# A nanobody against the acetolactate synthase small subunit

A tyrosine, able to offer both an aromatic surface and hydrogen bonds, sits among the greasy and charged side chains of a mostly helical site on the acetolactate synthase small subunit from Methanosphaera sp. The binder facing it is a nanobody. All structures and changes in binding described here come from prediction, not experiment.

Target sequence (possibly a single domain): KLIEVIKVREMKPEQTIRRQLALLKIHAPTEQDKSEIIQYTNIFRGHVIDVTPKTITIEITGNPDKINALMDLLRPYGIKETAKTGITALTRGQKTL

Starting nanobody: QVQLQESGGGLVQPGGSLRLSCAASGLNSSYLMMGWFRQAPGKEREFVAMIFRFVDHTDYADSVKGRFTISRDNGKNTVYLQMDSLKPEDTAVYYCAAGRPLSLGRRGGVNPASWGQGTQVTVSS

Modelled complex:
């Protein structure tokens, strides 16, 4: 069965909606570390998925800049594991490819 | 080299309004926030407001909540401070800053890598 390709063209970042999901496992051995990480997670509208005595795992969705900014912010705590999806993109507004 | 240039300061009567702007150039992705600080004569520079560059989150000093609004343009290189219901105690030099928000952990606060030159706001009869 043939796969139909209607249109393909290069998408510029400013003309696209780009979304990605990441899971981040963060070193958080103290209650203060946990509190700080939870506050950053809430600021970035992420979700706490798992909590252990020494770690917090969070889910974050959004464009790659947002995800990278949160990772940068959390790096001083120690990011123990990461998993990211590929980037999903569509054009902005009413225009279609 | 990061440069921050403030504008919009001036003299205004109590109850009046001013809008400050800060245009930034040279920012890279490690600059996670922009914000405003102020310094009145004889006092230490104090936090006023901040906004994250990559998420729509803002924070304000208690003394300005409800009166000041920080915002940014879509390009994230210009931030604004709308100052309403101005009081004589708002008189200060206002500085734009950019950097990382280490402040949730208290140490370093906003850790500005760059400051503007400042713009004077004077609120007096």
């Amino acid at each position: 069965k043939l796969i139909e390709v209607i249109k393909v063209r290069e998408m510029k970042p400013e003309q696209t909606i780009r979304r990605q999901l990441a899971l981040l496992k963060i070193h958080a051995p103290t209650e203060q570390d946990k509190s700080e990480i939870i506050q950053y997670t809430n600021i970035f509208r992420g979700h706490v998925i798992d909590v252990t005595p020494k770690t917090i795992t969070i889910e974050i969705t959004g464009n790659p800049d947002k995800i990278n900014a949160l990772m940068d912010l959390l790096r001083p705590y120690g990011i123990k594991e990461t998993a990211k999806t590929g980037i999903t993109a569509l054009t902005r507004g009413q225009k279609t490819l | 080299q990061v440069q921050l240039q403030e504008s919009g300061g001036g003299l205004v009567q109590p109850g009046g309004s001013l809008r400050l702007s800060c245009a930034a150039s040279g920012l890279n992705s490690s600059y996670l926030m922009m914000g405003w600080f102020r310094q009145a004569p004889g006092k230490e520079r104090e936090f006023v407001a901040m906004i994250f560059r990559f998420v729509d989150h803002t924070d304000y000093a208690d003394s300005v909540k409800g009166r000041f609004t920080i915002s940014r343009d879509n390009g994230k290189n210009t931030v604004y401070l709308q100052m309403d219901s101005l009081k004589p105690e708002d008189t200060a030099v206002y500085y734009c800053a950019a950097g990382r928000p280490l402040s949730l952990g208290r140490r370093g606060g906003v850790n500005p890598a760059s400051w503007g030159q400042g713009t004077q706001v004077t609120v007096s009869s």

Numbering runs sequentially along each chain, not by an antibody scheme. The tyrosine is the target's Y40, with I43, F44, A69 and L73 supplying more nonpolar surface. Every swap is in the nanobody, and each mutant is built on and compared with the running best, initially the starting design.

## CDR3 and its neighboring loops

Q: What does G to E at position 105 do?

A: The mutant ranks worse and is dropped. G105, in CDR3, has no lasting contact with the target, and the mutant cannot be placed reliably. Glutamate may stiffen the loop or bring unwelcome charge near the target's E36.

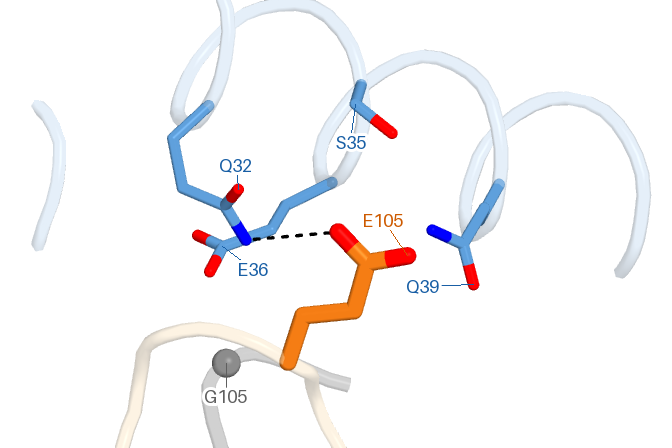
G to E at 105 near the target's Q32, S35, E36 and Q39, with the old side chain gray, the new one orange and target residues blue. Throughout, dashed lines are the polar contacts of just the one model drawn; some don't hold up in repeat predictions, and the text doesn't count them.

Q: How about L to G at position 104 with R to F at position 107?

A: This pair ranks worse and is discarded. In CDR3, L104 rests against the target's Q39 and Y40, while R107 has no regular partner. The swaps remove a nonpolar contact and a charge, but with no dependable model of the complex, neither can be singled out.

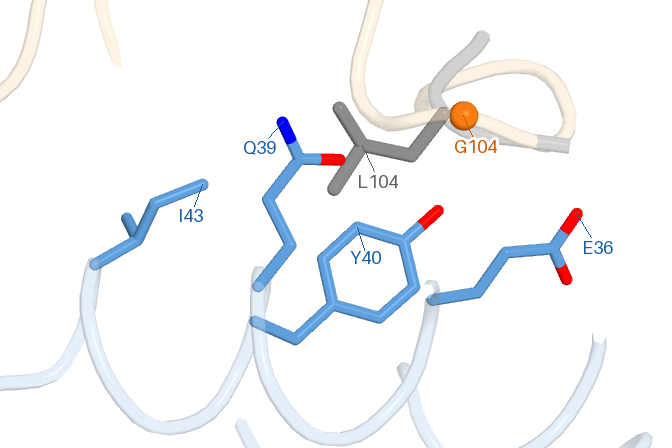
L to G at 104, with the target's E36, Q39, Y40 and I43.

Q: What follows from L to H at position 32 and G to A at position 99?

A: The result ranks worse, so the start stays. L32 in CDR1 lies against the target's A69 and L73, whereas G99 in CDR3 makes no consistent contact. The mutant's placement is uncertain. Histidine's polarity or alanine's restriction of the backbone could be responsible.

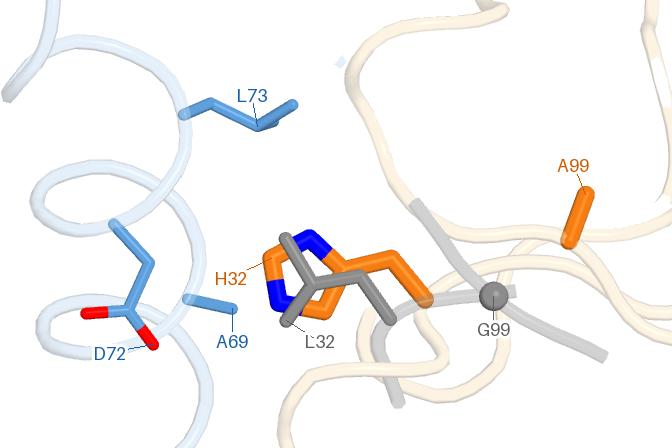
L to H at 32 and G to A at 99, with the target's A69, D72 and L73.

## CDR2 and the flanking CDR3 loop

Q: How does F to M at position 52 fare alongside L to G at position 104?

A: It ranks far worse and is set aside. F52 in CDR2 covers the target's I43 and F44, and L104 meets its Q39 and Y40. No reliable arrangement emerges, perhaps because two nonpolar contacts are disturbed at once.

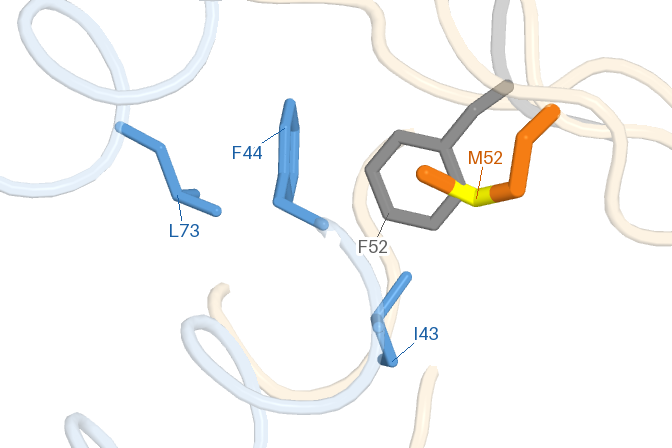
F to M at 52, with the target's I43, F44 and L73.

Q: What comes of F to P at position 54?

A: This single swap ranks far worse and is not kept. F54 in CDR2 leans on the target's D65 and A69, and the mutant has no trustworthy fit. Proline removes the broad aromatic face and constrains the backbone, either of which could matter.

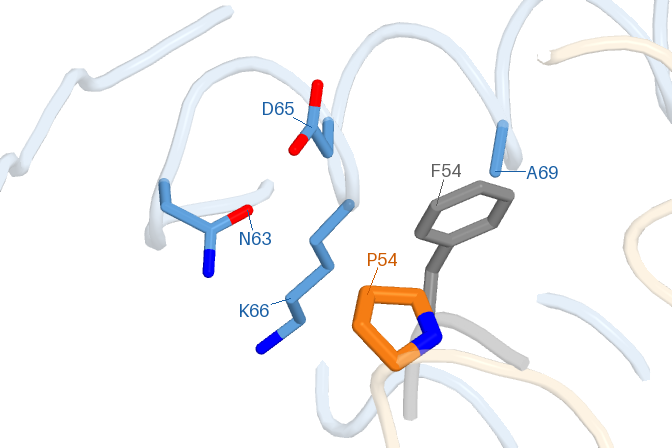
F to P at 54, laid onto the earlier design's pose, with the target's N63, D65, K66 and A69.

Q: And P to V at position 112?

A: The ranking is about the same, and the running best stands. Neither residue at this CDR3 position keeps in touch with the target, which probably explains the indifference.

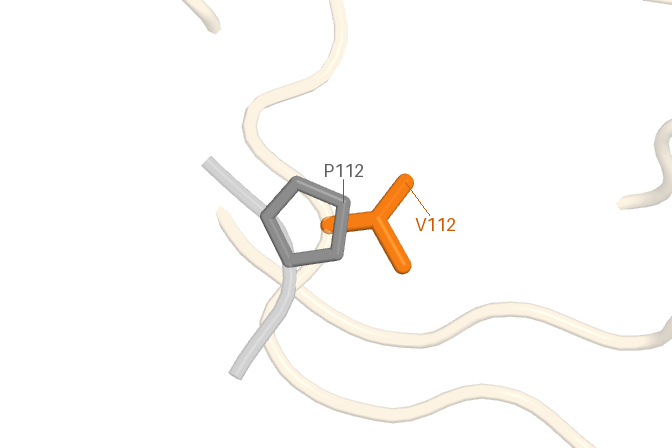
P to V at 112, with no target residue close enough to draw.

Q: What happens with F to L at position 52 and F to Y at position 54?

A: Together they rank worse and are dropped. The original rings meet the target's I43 and F44 (from 52) and D65 and A69 (from 54), but the mutant cannot be positioned with confidence. Leucine may cover too little, or tyrosine's hydroxyl may fit poorly.

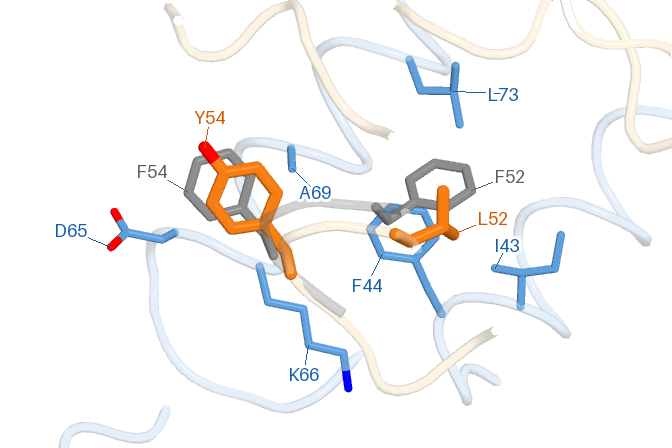
F to L at 52 and F to Y at 54, with the target's I43, F44, D65, K66, A69 and L73.

Q: Where do V to F at position 55 and D to N at position 56 lead?

A: To a mutant that ranks far worse and goes no further. In CDR2, V55 nestles against the target's F44 and K66, and D56 has a backbone hydrogen bond to its R45. The new complex is unresolved. Crowding by the ring or loss of negative charge near R45 are both plausible causes.

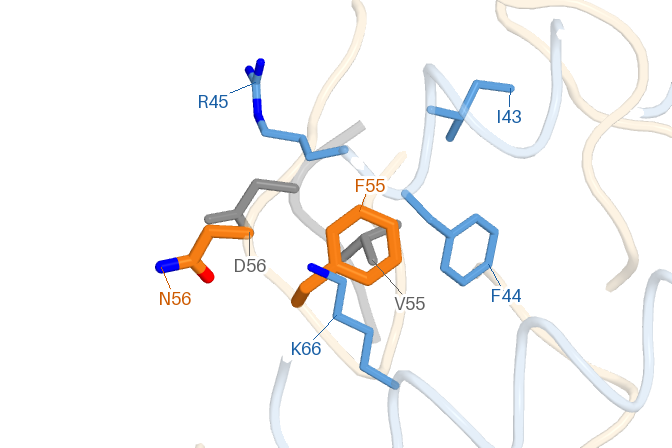
V to F at 55 and D to N at 56, with the target's I43, F44, R45 and K66.

## CDR1 and the two sides of the site

Q: What is the effect of L to V at position 32 with L to Y at position 104?

A: The mutant ranks about level, so nothing is carried forward. V32 keeps leucine's contacts with the target's A69 and L73. Y104 retains the target's Q39 and Y40, reaches I43 and adds a backbone hydrogen bond to Y40. Extra contacts need not improve predicted binding.

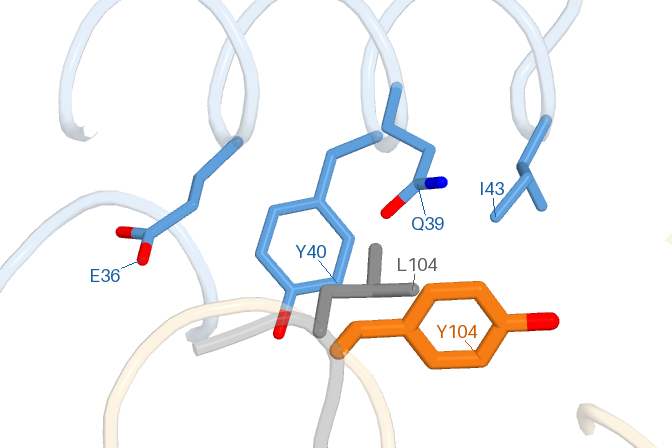
L to Y at 104, with the target's E36, Q39, Y40 and I43.

Q: What about S to G at position 30?

A: Its rank is essentially unchanged, and the start remains. Both residues at this CDR1 position only graze the target's D72. Elsewhere, the nanobody's R106 settles against the target's Q32 and E36, and R107 gains a salt bridge to the target's D33, without evident benefit.

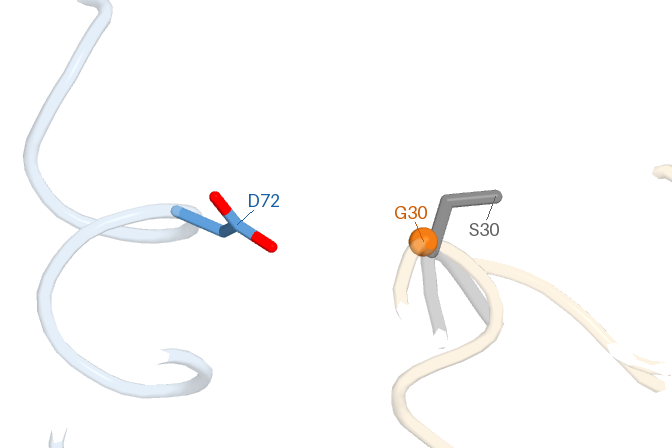
S to G at 30, with the target's D72.

Q: How do L to F at position 32 and F to P at position 52 perform?

A: They rank far worse and are rejected. L32 normally meets the target's A69 and L73, and F52 its I43 and F44, but no credible placement is found for the mutant. Added bulk at 32 or a missing aromatic ring at 52 could be the cause.

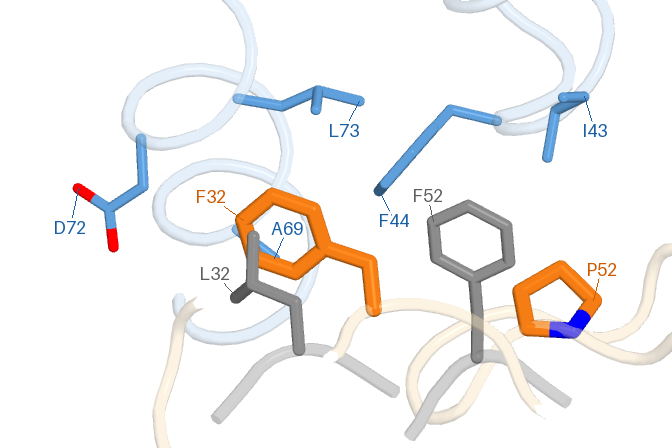
L to F at 32 and F to P at 52, with the target's I43, F44, A69, D72 and L73.

Q: What results from L to H at position 32 with L to G at position 104?

A: This mutant ranks better and becomes the running best. H32 keeps the target's A69 and L73 and adds contact and a hydrogen bond with D72, suiting a spot where nonpolar surface borders an acid. G104 trades leucine's side-chain contacts for a backbone hydrogen bond to the target's Y40, and the nanobody's V55 now reaches the target's I43.

Both swaps appeared earlier in mutants that ranked worse, with different partners. Neither is tested alone, so the credit belongs to the pair.

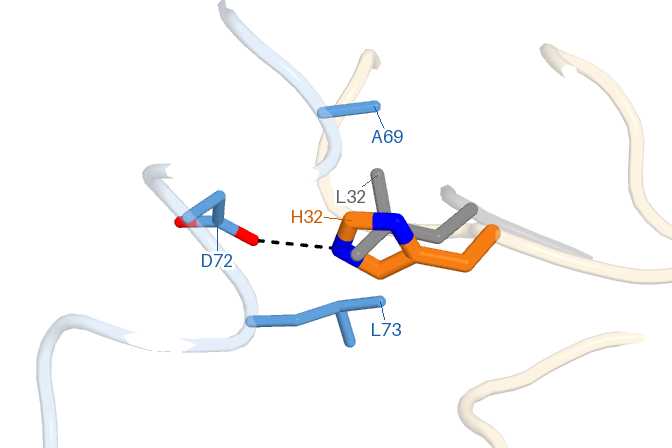
L to H at 32, with the target's A69, D72 and L73.

## Around the target's Y40, I43 and F44

Q: With H32 and G104 in place, what do G to R at position 104 and G to W at position 105 do?

A: They rank worse and are not retained. G105 only brushes the target's Y40 and I43, whereas W105 lies against Q39 and I43 and hydrogen-bonds to Q39. However, R104 loses the bond to Y40 and finds no stable partner, and V55 leaves I43. The added bulk may displace the loop.

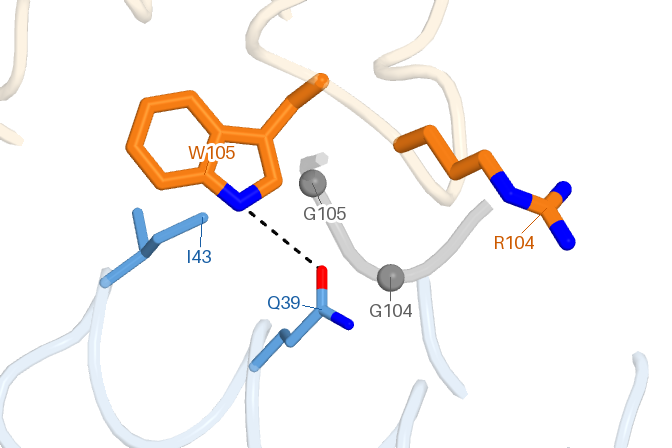
G to R at 104 and G to W at 105, the old binder laid onto the new pose, with the target's Q39 and I43.

Q: How does R to W at position 100 fare with G to Y at position 104?

A: The pair ranks worse, leaving the running best intact. In that design, CDR3's R100 forms a salt bridge with the target's D72, while W100 makes no persistent contact. Y104 touches the target's I43 but gives up the backbone bond to Y40. Either polar loss could explain the drop.

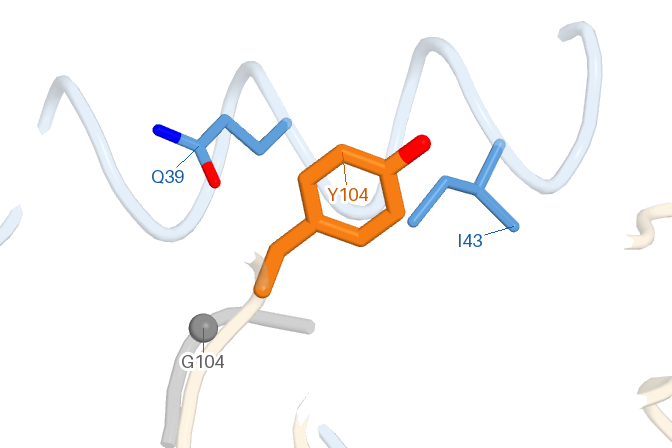
G to Y at 104, the old binder laid onto the new pose, with the target's Q39 and I43.

Q: What follows F to D at position 54 and V to I at position 55?

A: The mutant ranks far worse and is discarded. F54 has been covering the target's A69, and V55 its I43 and F44; the new arrangement is uncertain. Aspartate seems ill suited to a nonpolar spot near the target's D65, though the larger isoleucine may contribute.

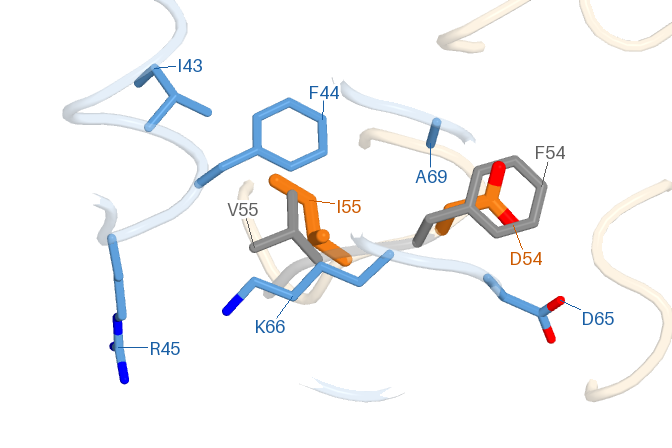
F to D at 54 and V to I at 55, with the target's I43, F44, R45, D65, K66 and A69.

Q: What does G to L at position 105 do by itself?

A: It ranks worse, so glycine stays. Leucine turns a glancing touch into full contact with the target's Q39, Y40 and I43, but G104 loses its backbone bond to Y40. As with glutamate and tryptophan here, a side chain may disturb the loop's preferred shape.

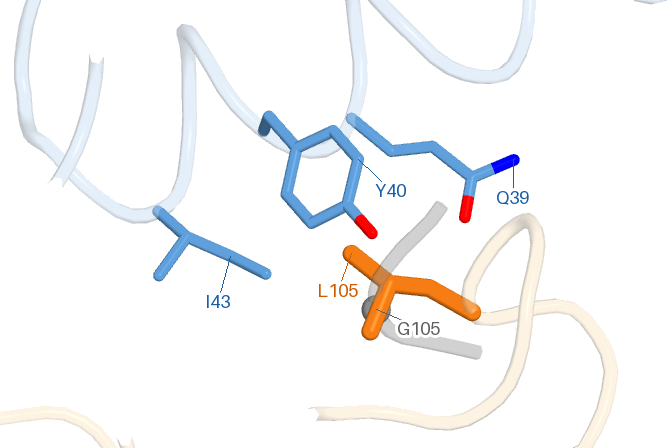
G to L at 105, with the target's Q39, Y40 and I43.

Q: And F to M at position 52 by itself?

A: The swap ranks worse and is dropped. Methionine keeps the target's F44 but loses I43, and V55's added contact with the target's K66 does not make up for it. A broad, rigid ring seems to span this patch better than a flexible chain.

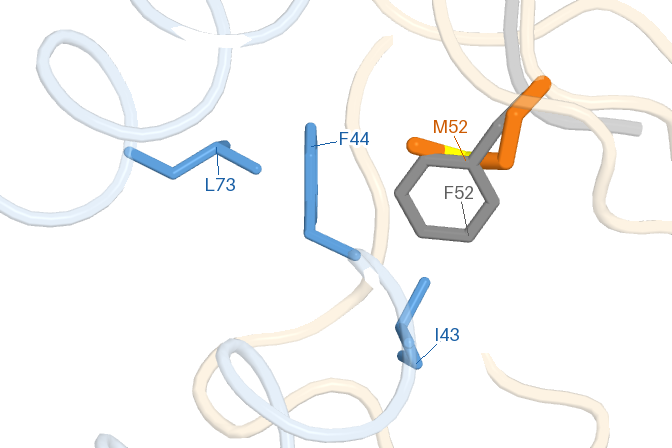
F to M at 52, with the target's I43, F44 and L73.

## The margins of CDR1 and CDR3

Q: What comes of M to I at position 33?

A: It ranks better, making this mutant the running best. Neither residue at this CDR1 position holds a contact with the target, so contacts do not explain the gain. Isoleucine might steady the loop beside H32.

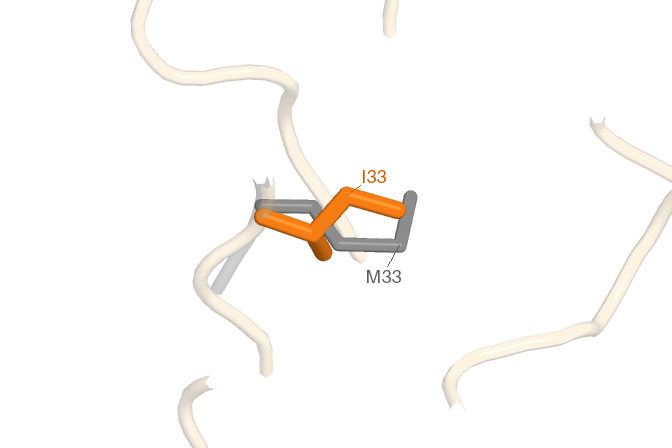
M to I at 33, with no target residue close enough to draw.

Q: What about S to T at position 103?

A: The two rank about equally, and serine is kept. S103 in CDR3 skims the target's E36 and Y40. Threonine sits more fully against E36 while V55 loses the target's I43, changes that may offset each other.

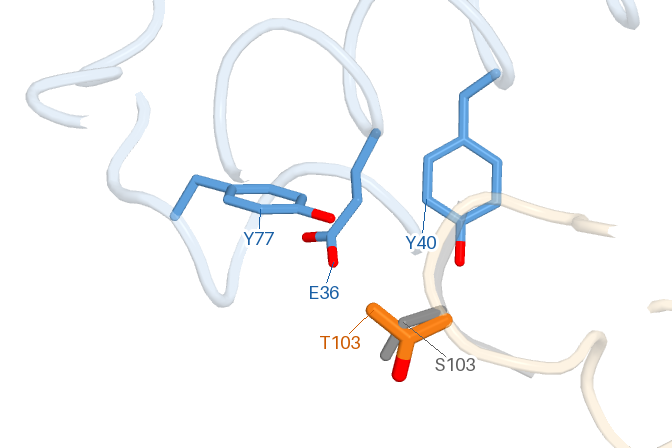
S to T at 103, with the target's E36, Y40 and Y77.

## The whole interface

The best design overall carries H32, I33 and G104. It ranks far better than the start, and its modelled interface is moderately confident.

Final nanobody: QVQLQESGGGLVQPGGSLRLSCAASGLNSSYHIMGWFRQAPGKEREFVAMIFRFVDHTDYADSVKGRFTISRDNGKNTVYLQMDSLKPEDTAVYYCAAGRPLSGGRRGGVNPASWGQGTQVTVSS

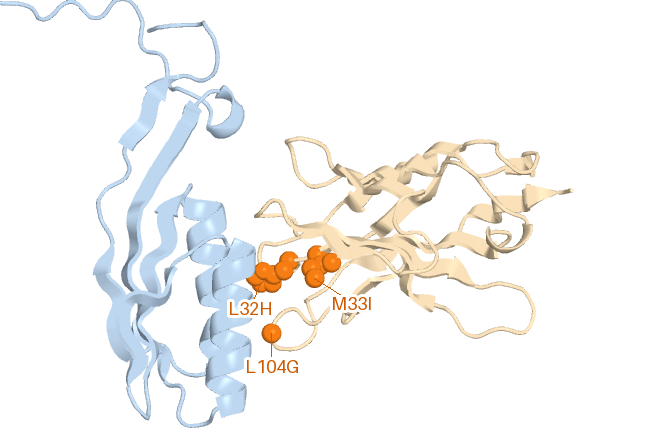
The final complex, with the target pale blue, the binder pale orange and side chains that differ from the start as orange spheres.

The predictions favor a nonpolar CDR2 face: F52 across the target's I43 and F44, supported by V55 and H57, and F54 over its A69. At the target's D72 they favor polar partners, with R100 forming a salt bridge and H32 hydrogen-bonding while also covering A69 and L73.

Around the target's Y40, they favor a close approach by CDR3. P101 rests on Y40 and L73, and L102 and G104 make backbone hydrogen bonds to Y40. Glycine is preferred at 105, and at 104 in combination with H32. Isoleucine at 33 helps without direct contact.

The predictions argue against replacing either CDR2 phenylalanine, adding a large side chain at 105, or gaining bulk at the cost of the bonds to the target's Y40 and D72.